The target was an IS110 family transposase from Lactobacillaceae.

Target sequence: MHVLGIDVSRGRSSCALLYDHRVVTEFPIVHNKSGLSNLQSVIKNDPGVLPIFETTGVYSRVLAQFFNDLGIAYLEINPLEASIRMAGLRRQKTDRSDAIRLALLGIN

Starting antibody Fv, with heavy chain (HC) and light chain (LC) each numbered sequentially: VH: EVQLVESGGGLVKPGGSLKLSCAASGFTFSDYAMSWVRQSPEKRLEWVATIIAYSKVAYYPDSVKGRFTISRDNAKNTLYLQMSSLRSDDTAIYYCTRQPLAKNYFDYWGQGTILTVSS VL: DIVVTQSPKFMSTSAGDRVSITCKARQDVGTQFNWYQQKPGQSPKLLIYRASNRYTGVPDRFTGSGSGTDFTLTISSVQSEDVADYFCQQQFSFFGTFGAGTKLELK

The two are predicted to dock like this:
């Protein structure tokens, strides 16, 4: 299962691509034309990938609109649900990013 | 102790085919993405293919897409590049490279194998 | 493909000099930017990753800097063993492009 965890921030996102439970690559994007074009390039080469991110407001709506415009299926997680489920992952003593933790939620 | 040894280069006519090999040792091969990068006679470096760990997913630039196929045999610790419809501008040294998981750089390079495409 | 422009193409300098090599990406690549060194007769070797991190064994005189579109490799005191070709590279996920290279020579 191919999942792209997207940790949305103000005007930027940190992304992690996982195949099953393995981190394949990580990369940042900026929420502008150039950054979204780069994101599209990753997804175009892996058409089975499922993007996953929290619904965080205006900054996550940029991503939702981008995926809707391209006809790409994605998963938005309620912030409260994500916070609860990710708290267990954060208690593990690892240097894993929240983008990886979001992707792991999508695999389960 | 990481070693990458390329082989299979040679002289080929335009339109021809050739398969390159890269023998890997000194690391757990199946845990790494593996790539081919070529260097032209003008010393320009160009990434040409990547195959990720534990998957059949491969990535190519438009310059070689449809003509080159990267594959791997994890049981033999060997990376391959099957090239077809070769052109004179494919003439280069072909390097086998390793990419650590979740990293966006090539940390080890082989010594390269030479492909010459000439009439 | 993200085009990367590297300058200068050639640099002739004296031992002990401070030199800088610059690269410009046509698109914002954050810090996903690397530098490679290729000594005569050898394959390339990783020098700097993620814009500013020295790879294992790289001397302190090599410094990478920049983010977004503009990146610089600085050698604070050039030594004879630094005679090489230097290549910058953006790598967004698996999609990498290299600068055209800079040949560093000693006078």
């Amino acid at each position: 299962m191919h999942v792209l965890g997207i940790d949305v921030s103000r005007g930027r996102s940190s992304c992690a691509l996982l195949y099953d439970h393995r981190v394949v690559t990580e990369f940042p994007i900026v929420h502008n034309k150039s950054g979204l074009s780069n994101l599209q390039s990753v997804i175009k080469n892996d058409p089975g990938v499922l993007p996953i991110f929290e619904t965080t407001g205006v900054y996550s709506r940029v991503l939702a609109q981008f995926f809707n415009d391209l006809g790409i299926a994605y998963l938005e997680i309620n912030p409260l649900e994500a916070s609860i489920r990710m708290a267990g992952l954060r208690r593990q003593k690892t240097d894993r990013s929240d983008a990886i933790r979001l992707a792991l939620l999508g695999i389960n | 102790e990481v070693q990458l040894v390329e082989s299979g280069g040679g002289l080929v006519k335009p339109g021809g085919s050739l398969k390159l090999s890269c023998a890997a040792s000194g690391f757990t091969f199946s845990d790494y993405a593996m790539s081919w990068v070529r260097q032209s006679p003008e010393k320009r470096l160009e990434w040409v293919a990547t195959i990720i760990a534990y998957s059949k997913v491969a990535y190519y630039p438009d310059s070689v897409k449809g003509r080159f196929t990267i594959s791997r045999d994890n049981a033999k610790n060997t990376l391959y590049l099957q090239m077809s419809s070769l052109r004179s501008d494919d003439t280069a040294i072909y390097y086998c490279t390793r990419q650590p998981l979740a990293k966006n750089y090539f940390d080890y390079w082989g010594q390269g194998t030479i492909l010459t495409v000439s009439s | 493909d993200i085009v990367v422009t590297q300058s200068p193409k050639f640099m002739s300098t004296s031992a002990g000099d401070r030199v800088s090599i610059t690269c410009k990406a046509r698109q914002d690549v954050g810090t996903q930017f690397n530098w490679y060194q290729q000594k005569p007769g050898q394959s390339p070797k990783l020098l700097i990753y993620r814009a500013s991190n020295r790879y294992t064994g790289v001397p302190d005189r090599f410094t990478g800097s920049g983010s977004g579109t503009d990146f610089t490799l600085t050698i604070s005191s050039v030594q004879s063993e630094d005679v090489a070709d230097y290549f910058c590279q953006q790598q967004f996920s698996f999609f990498g492009t290299f600068g055209a290279g800079t040949k560093l020579e000693l006078k």

All structures and binding changes came from computational prediction, not measurement.

Computationally, the binder carrying alanine in place of HC Val57 and leucine in place of LC Phe94 bound far less favorably than the starting design, which remained the reference. Val57 had rested against target Tyr19, and Phe94 against target Val24 and Thr25. Both substitutions reduced hydrophobic surface, but the variant could not be placed reliably, and their effects were inseparable.

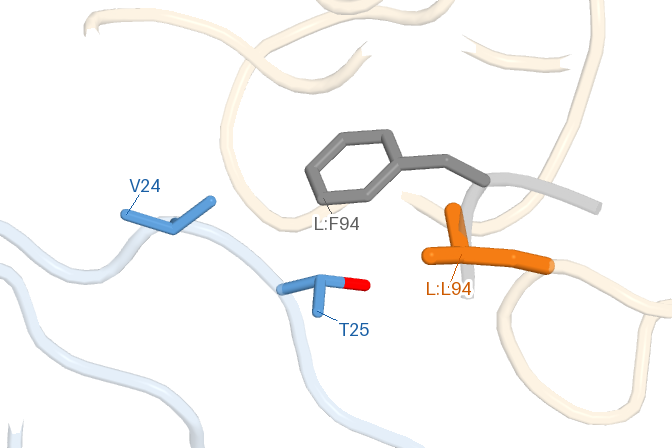
Leucine (orange) in place of LC Phe94 (gray), beside target Val24 and Thr25 (blue). Here and below, any dashes link polar atoms that lie close in one sampled model; some don't hold up in repeat predictions, and the text doesn't count them.

According to the model, methionine in place of HC Ile52 likely weakened binding greatly. Isoleucine had lain against target Tyr19 and Val24, whereas the variant found no dependable binding arrangement. A longer, more flexible chain may have suited this site less than a compact, branched one.

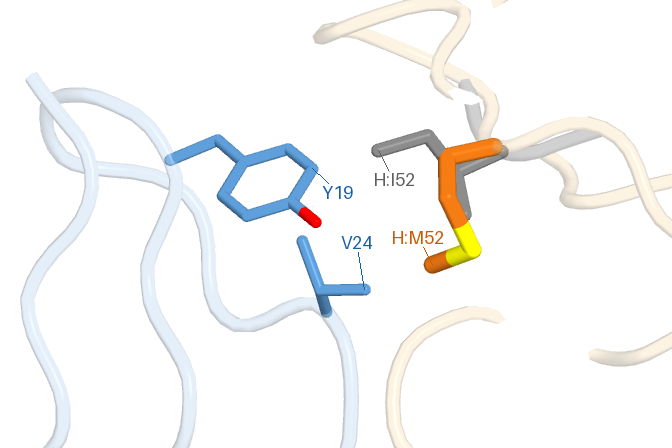
Methionine in place of HC Ile52, overlaid on the reference pose near target Tyr19 and Val24.

The third trial put aspartate in place of HC Asn104, which severely hurt predicted binding. Asparagine had hydrogen-bonded to target Thr25 and the backbone of Glu26. No reliable complex emerged, perhaps because aspartate lacks the amide donor and brings negative charge near a glutamate.

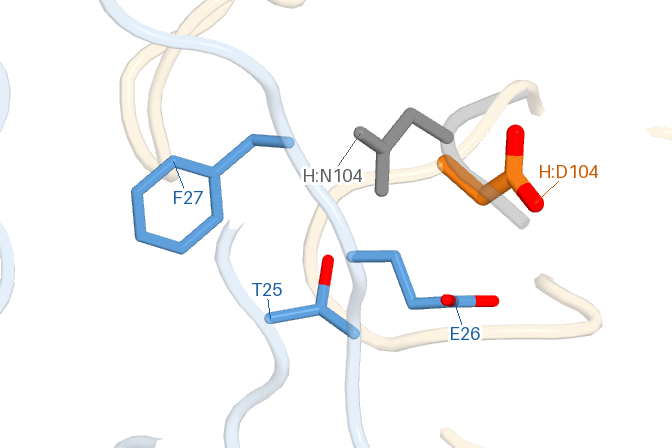
Aspartate in place of HC Asn104, overlaid on the reference pose near target Thr25, Glu26 and Phe27.

With arginine in place of LC Ser93, computed binding compared very unfavorably with the reference. The small serine had sat against target Phe27. The variant's position was uncertain, but a long, charged side chain plausibly did not fit there.

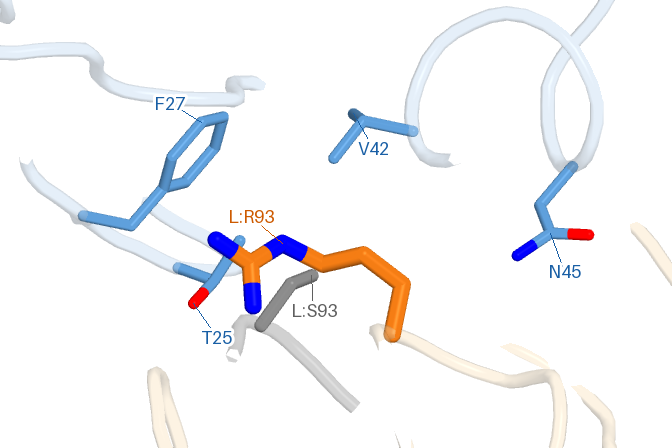
Arginine in place of LC Ser93, with target Thr25, Phe27, Val42 and Asn45.

The model indicated that proline in place of LC Ser93 also diminished binding sharply, leaving no trustworthy structure. Proline is compact, so its restricted backbone may have mattered more than its size, distorting the loop that met target Phe27.

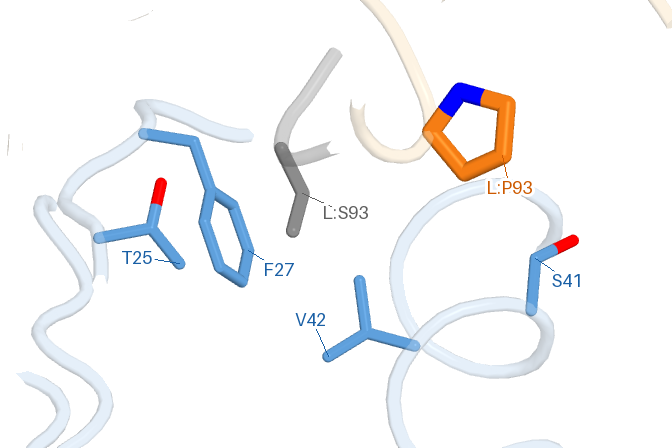
Proline in place of LC Ser93, overlaid on the reference pose near target Thr25 and Phe27.

Next came phenylalanine in place of HC Leu101 and methionine in place of LC Phe94, which together hurt predicted binding badly. Leu101 had only grazed target Val23 and Val24, while Phe94 had covered Val24 and Thr25. Without a credible complex, the cost of adding one ring could not be distinguished from that of removing another.

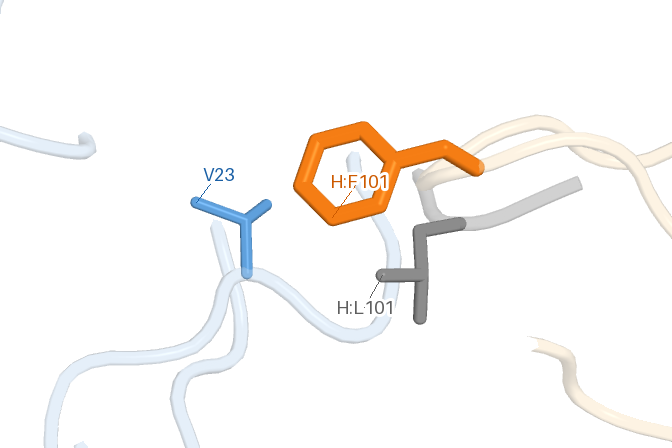
Phenylalanine in place of HC Leu101, overlaid on the reference pose near target Val23.

Computationally, the binder with arginine in place of HC Tyr59 and threonine in place of LC Phe95 bound much less well than the reference. Tyr59 had hydrogen-bonded to target Tyr19 and leaned on Asn45, and Phe95 had touched target Ser41. Losing either ring along this target helix might explain why no settled arrangement was found.

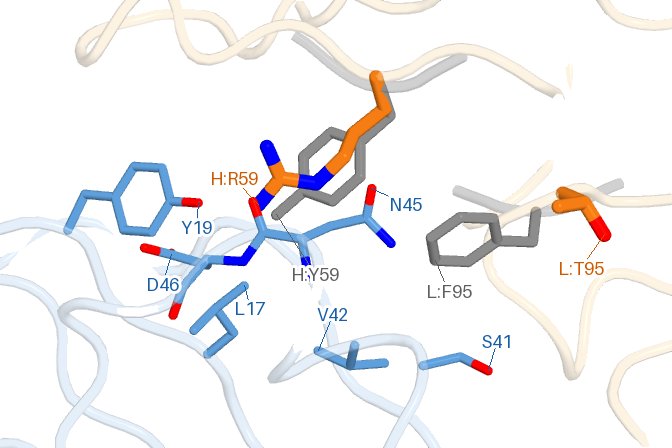
Arginine in place of HC Tyr59 and threonine in place of LC Phe95, overlaid on the reference pose near target Tyr19, Ser41 and Asn45.

By the model's account, phenylalanine in place of HC Tyr59 likely weakened binding greatly on its own. It kept the ring but removed the hydroxyl that had bonded to target Tyr19, and the binder's placement became unreliable. The position therefore appeared to need hydrogen bonding as well as aromatic bulk.

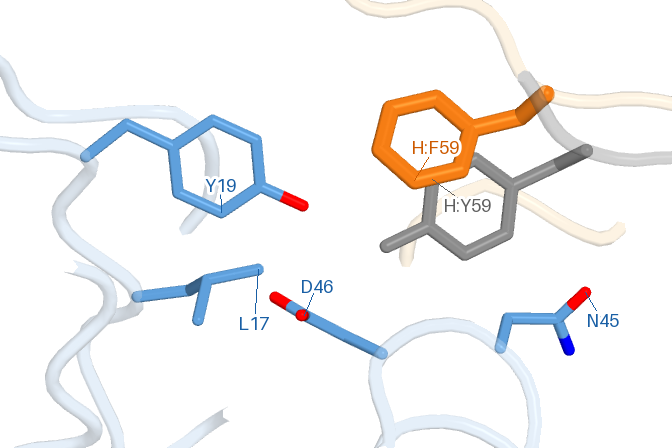
Phenylalanine in place of HC Tyr59, with target Leu17, Tyr19, Asn45 and Asp46.

The ninth trial combined threonine in place of HC Ala102 with proline in place of LC Phe94, and predicted binding fell steeply. Ala102 had touched target Val23 and formed a main-chain hydrogen bond with Val24. No convincing complex remained; branching beside this target strand or loss of the Phe94 ring could have been responsible.

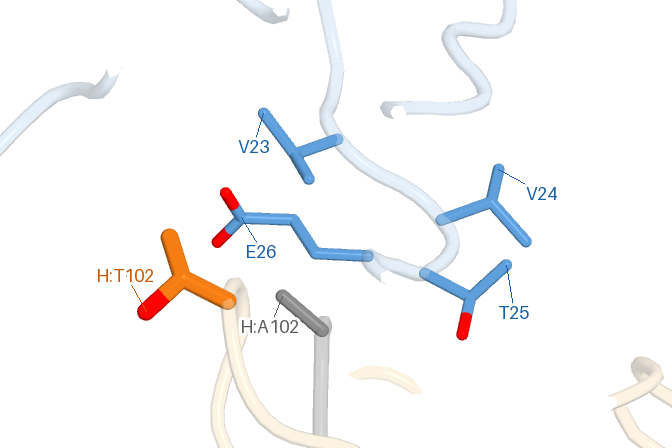
Threonine in place of HC Ala102, with target Val23 through Glu26.

The binder carrying only serine in place of LC Phe94 was computed to bind far worse than the reference, and could not be positioned with confidence. A small polar residue presumably could not cover target Val24 and Thr25 as the ring had. Loss of this ring might thus have contributed to the earlier paired results.

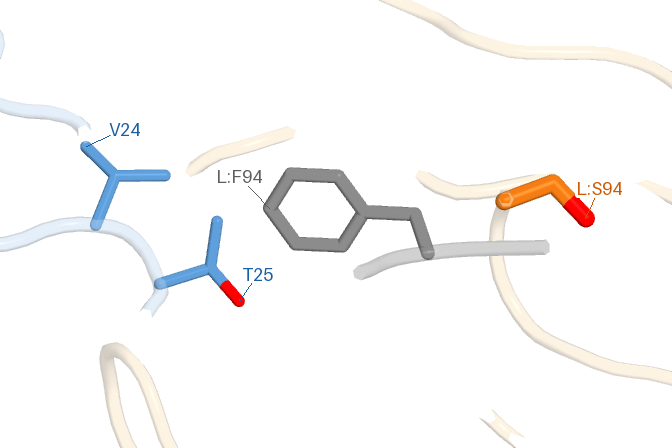
Serine in place of LC Phe94, overlaid on the reference pose near target Val24 and Thr25.

In the model, isoleucine in place of both HC Ser55 and HC Ala102 greatly diminished binding. These small residues had fitted against target Tyr19 and Val23, respectively. Added bulk may have crowded either site, although the poorly defined complex could not show which.

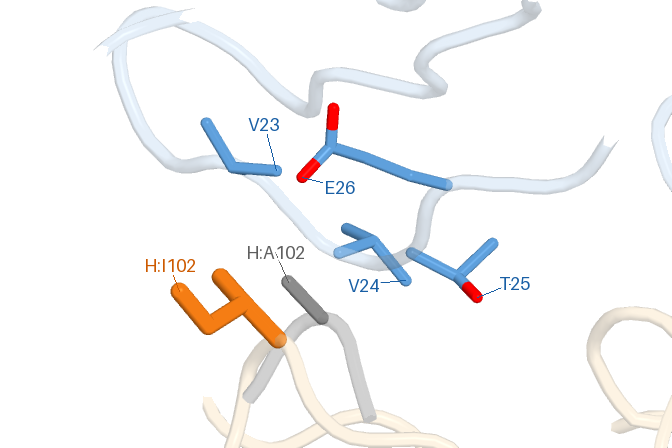
Isoleucine in place of HC Ala102, with target Val23 through Glu26.

The twelfth trial put phenylalanine in place of HC Tyr54 and proline in place of HC Ala102, which helped predicted binding and gave a new reference. Tyrosine had met only target Arg22, whereas phenylalanine also reached Tyr19 and Val24. Proline gave up alanine's main-chain bond to target Val24 but lay against Thr25 as well as Val23. Elsewhere, LC Gln27 gained a hydrogen bond to target Asn38, and HC Ile52 lost touch with Val24. Broader nonpolar contact or a stiffer loop may have helped, though neither substitution was tested alone.

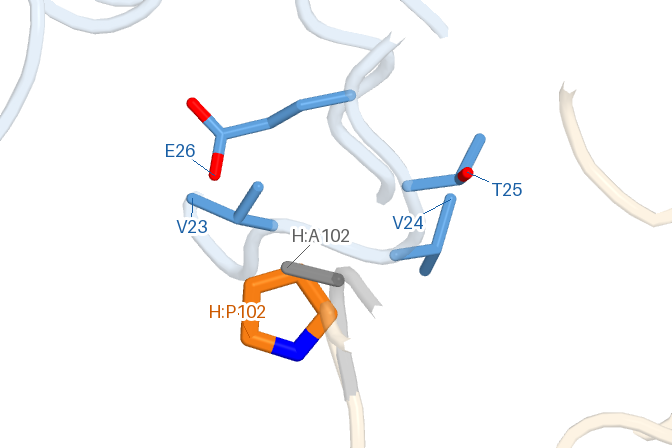
Proline in place of HC Ala102, with target Val23 through Glu26.

Computationally, glutamate in place of HC Pro102 together with valine in place of LC Phe95 compared very unfavorably with this reference. Glutamate retained target Val23 but lost Thr25, and HC Leu101 came away from target Val24. Valine made no lasting contact, whereas Phe95 had rested on target Asn45. Packing thus thinned on both strand and helix, and the new charge near target Glu26 may have added repulsion.

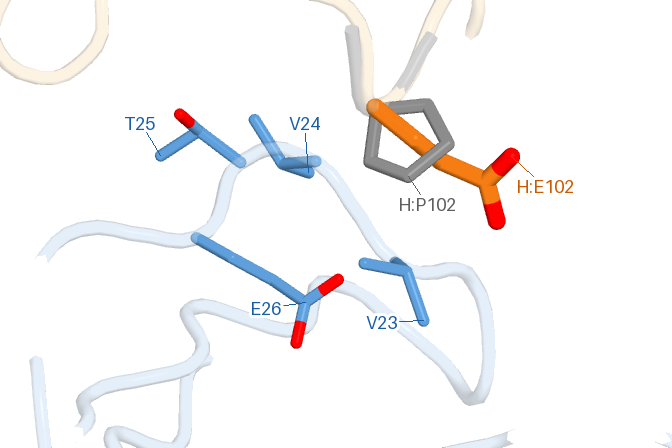
Glutamate in place of HC Pro102, with target Val23 through Glu26.

According to the model, asparagine in place of HC Ala33 likely enhanced binding, and it was carried forward. Alanine had made no consistent contact, but the longer amide hydrogen-bonded to the backbone of target Val24, probably satisfying an exposed strand edge. The surroundings also adjusted: HC Ile52 regained target Val24, HC Val57 met target Asp46, and HC Phe54 left target Tyr19 and Val24. HC Tyr59 switched its hydrogen bond from target Tyr19 to the Val42 backbone.

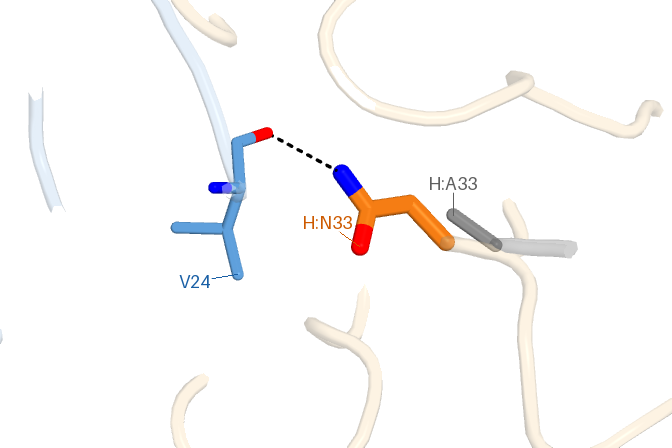
Asparagine in place of HC Ala33, with target Val24.

Then came methionine in place of HC Ile52 with tryptophan in place of HC Phe54, which severely hurt predicted binding. The original residues had contacted target Tyr19 and Val24, and target Arg22, respectively; the variant had no well-defined placement. Methionine had already been damaging alone, so tryptophan's contribution remained unknown.

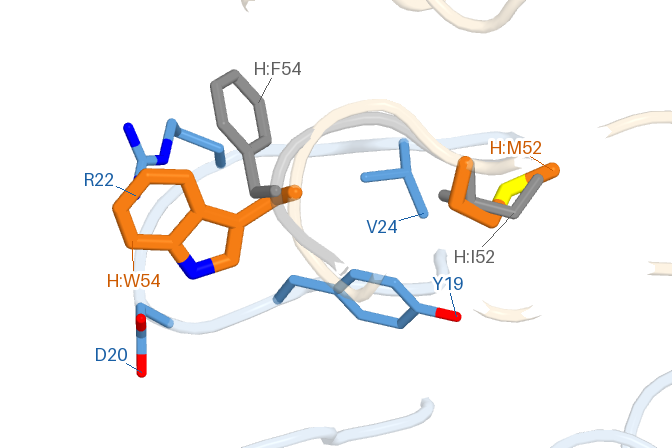
Tryptophan in place of HC Phe54 and methionine in place of HC Ile52, overlaid on the reference pose near target Tyr19, Arg22 and Val24.

The binder carrying valine in place of HC Ile52 and alanine in place of LC Ser93 was computed to bind better than the reference, and replaced it. Valine kept the contacts with target Tyr19 and Val24, and alanine kept that with Phe27. Nearby, HC Phe54 returned to target Val24, and the backbone of HC Ala58 hydrogen-bonded to target Asn45. Slightly smaller side chains may have allowed closer seating, but the gain could not be assigned to either.

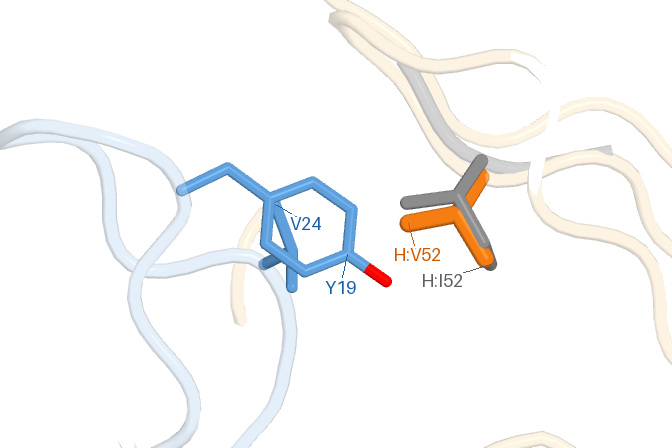
Valine in place of HC Ile52, with target Tyr19 and Val24.

The model suggested that tyrosine in place of HC Leu101 diminished binding, so leucine was retained. Tyrosine exchanged leucine's contact with target Val24 for Val23 and Glu26, hydrogen-bonding to the latter. However, HC Pro102 lost its contacts with target Thr25 and Glu26. The new bond apparently did not repay the disturbed packing.

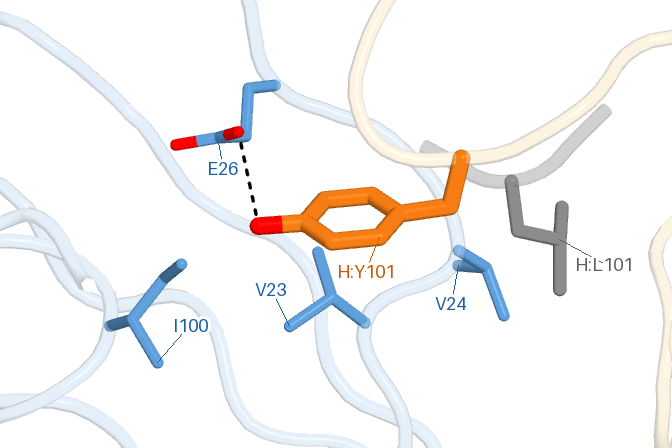
Tyrosine in place of HC Leu101, with target Val23, Val24 and Glu26.

The best design was that of the sixteenth trial, carrying HC Asn33, Val52, Phe54 and Pro102 and LC Ala93. It had a confidently modelled interface and was predicted to bind far better than the starting design.

Final sequence: VH: EVQLVESGGGLVKPGGSLKLSCAASGFTFSDYNMSWVRQSPEKRLEWVATIVAFSKVAYYPDSVKGRFTISRDNAKNTLYLQMSSLRSDDTAIYYCTRQPLPKNYFDYWGQGTILTVSS VL: DIVVTQSPKFMSTSAGDRVSITCKARQDVGTQFNWYQQKPGQSPKLLIYRASNRYTGVPDRFTGSGSGTDFTLTISSVQSEDVADYFCQQQFAFFGTFGAGTKLELK

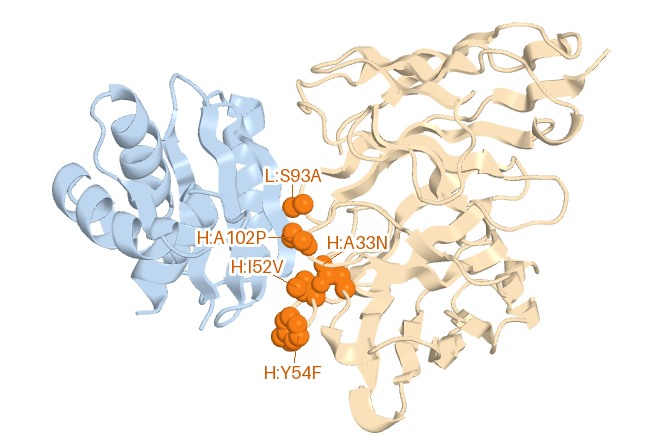
The final complex, with the target pale blue, the binder pale orange and side chains differing from the start as orange spheres.

Overall, the predictions favored close nonpolar packing and neutral hydrogen bonds along the target strand from Arg22 to Val30. HC Asn33 and Asn104 supplied amides to its backbone, while HC Phe54, Leu101 and Pro102 covered its side chains. A compact branched residue suited HC position 52 against target Tyr19 and Val24, and a small one other than proline suited LC position 93 against target Phe27. Aromatic rings completed the interface: LC Phe94 on target Leu17 and Thr25, and LC Phe92, LC Phe95 and HC Tyr59 along the target helix around Val42, with the tyrosine keeping its hydroxyl. HC Asp31 and LC Asp28 formed salt bridges with target Arg22 and Arg12, although these positions and LC Phe92 were never varied. The predictions disfavored acidic residues near target Glu26, long side chains at HC 52 or LC 93, a large ring at HC 101, and loss of the ring at LC 94.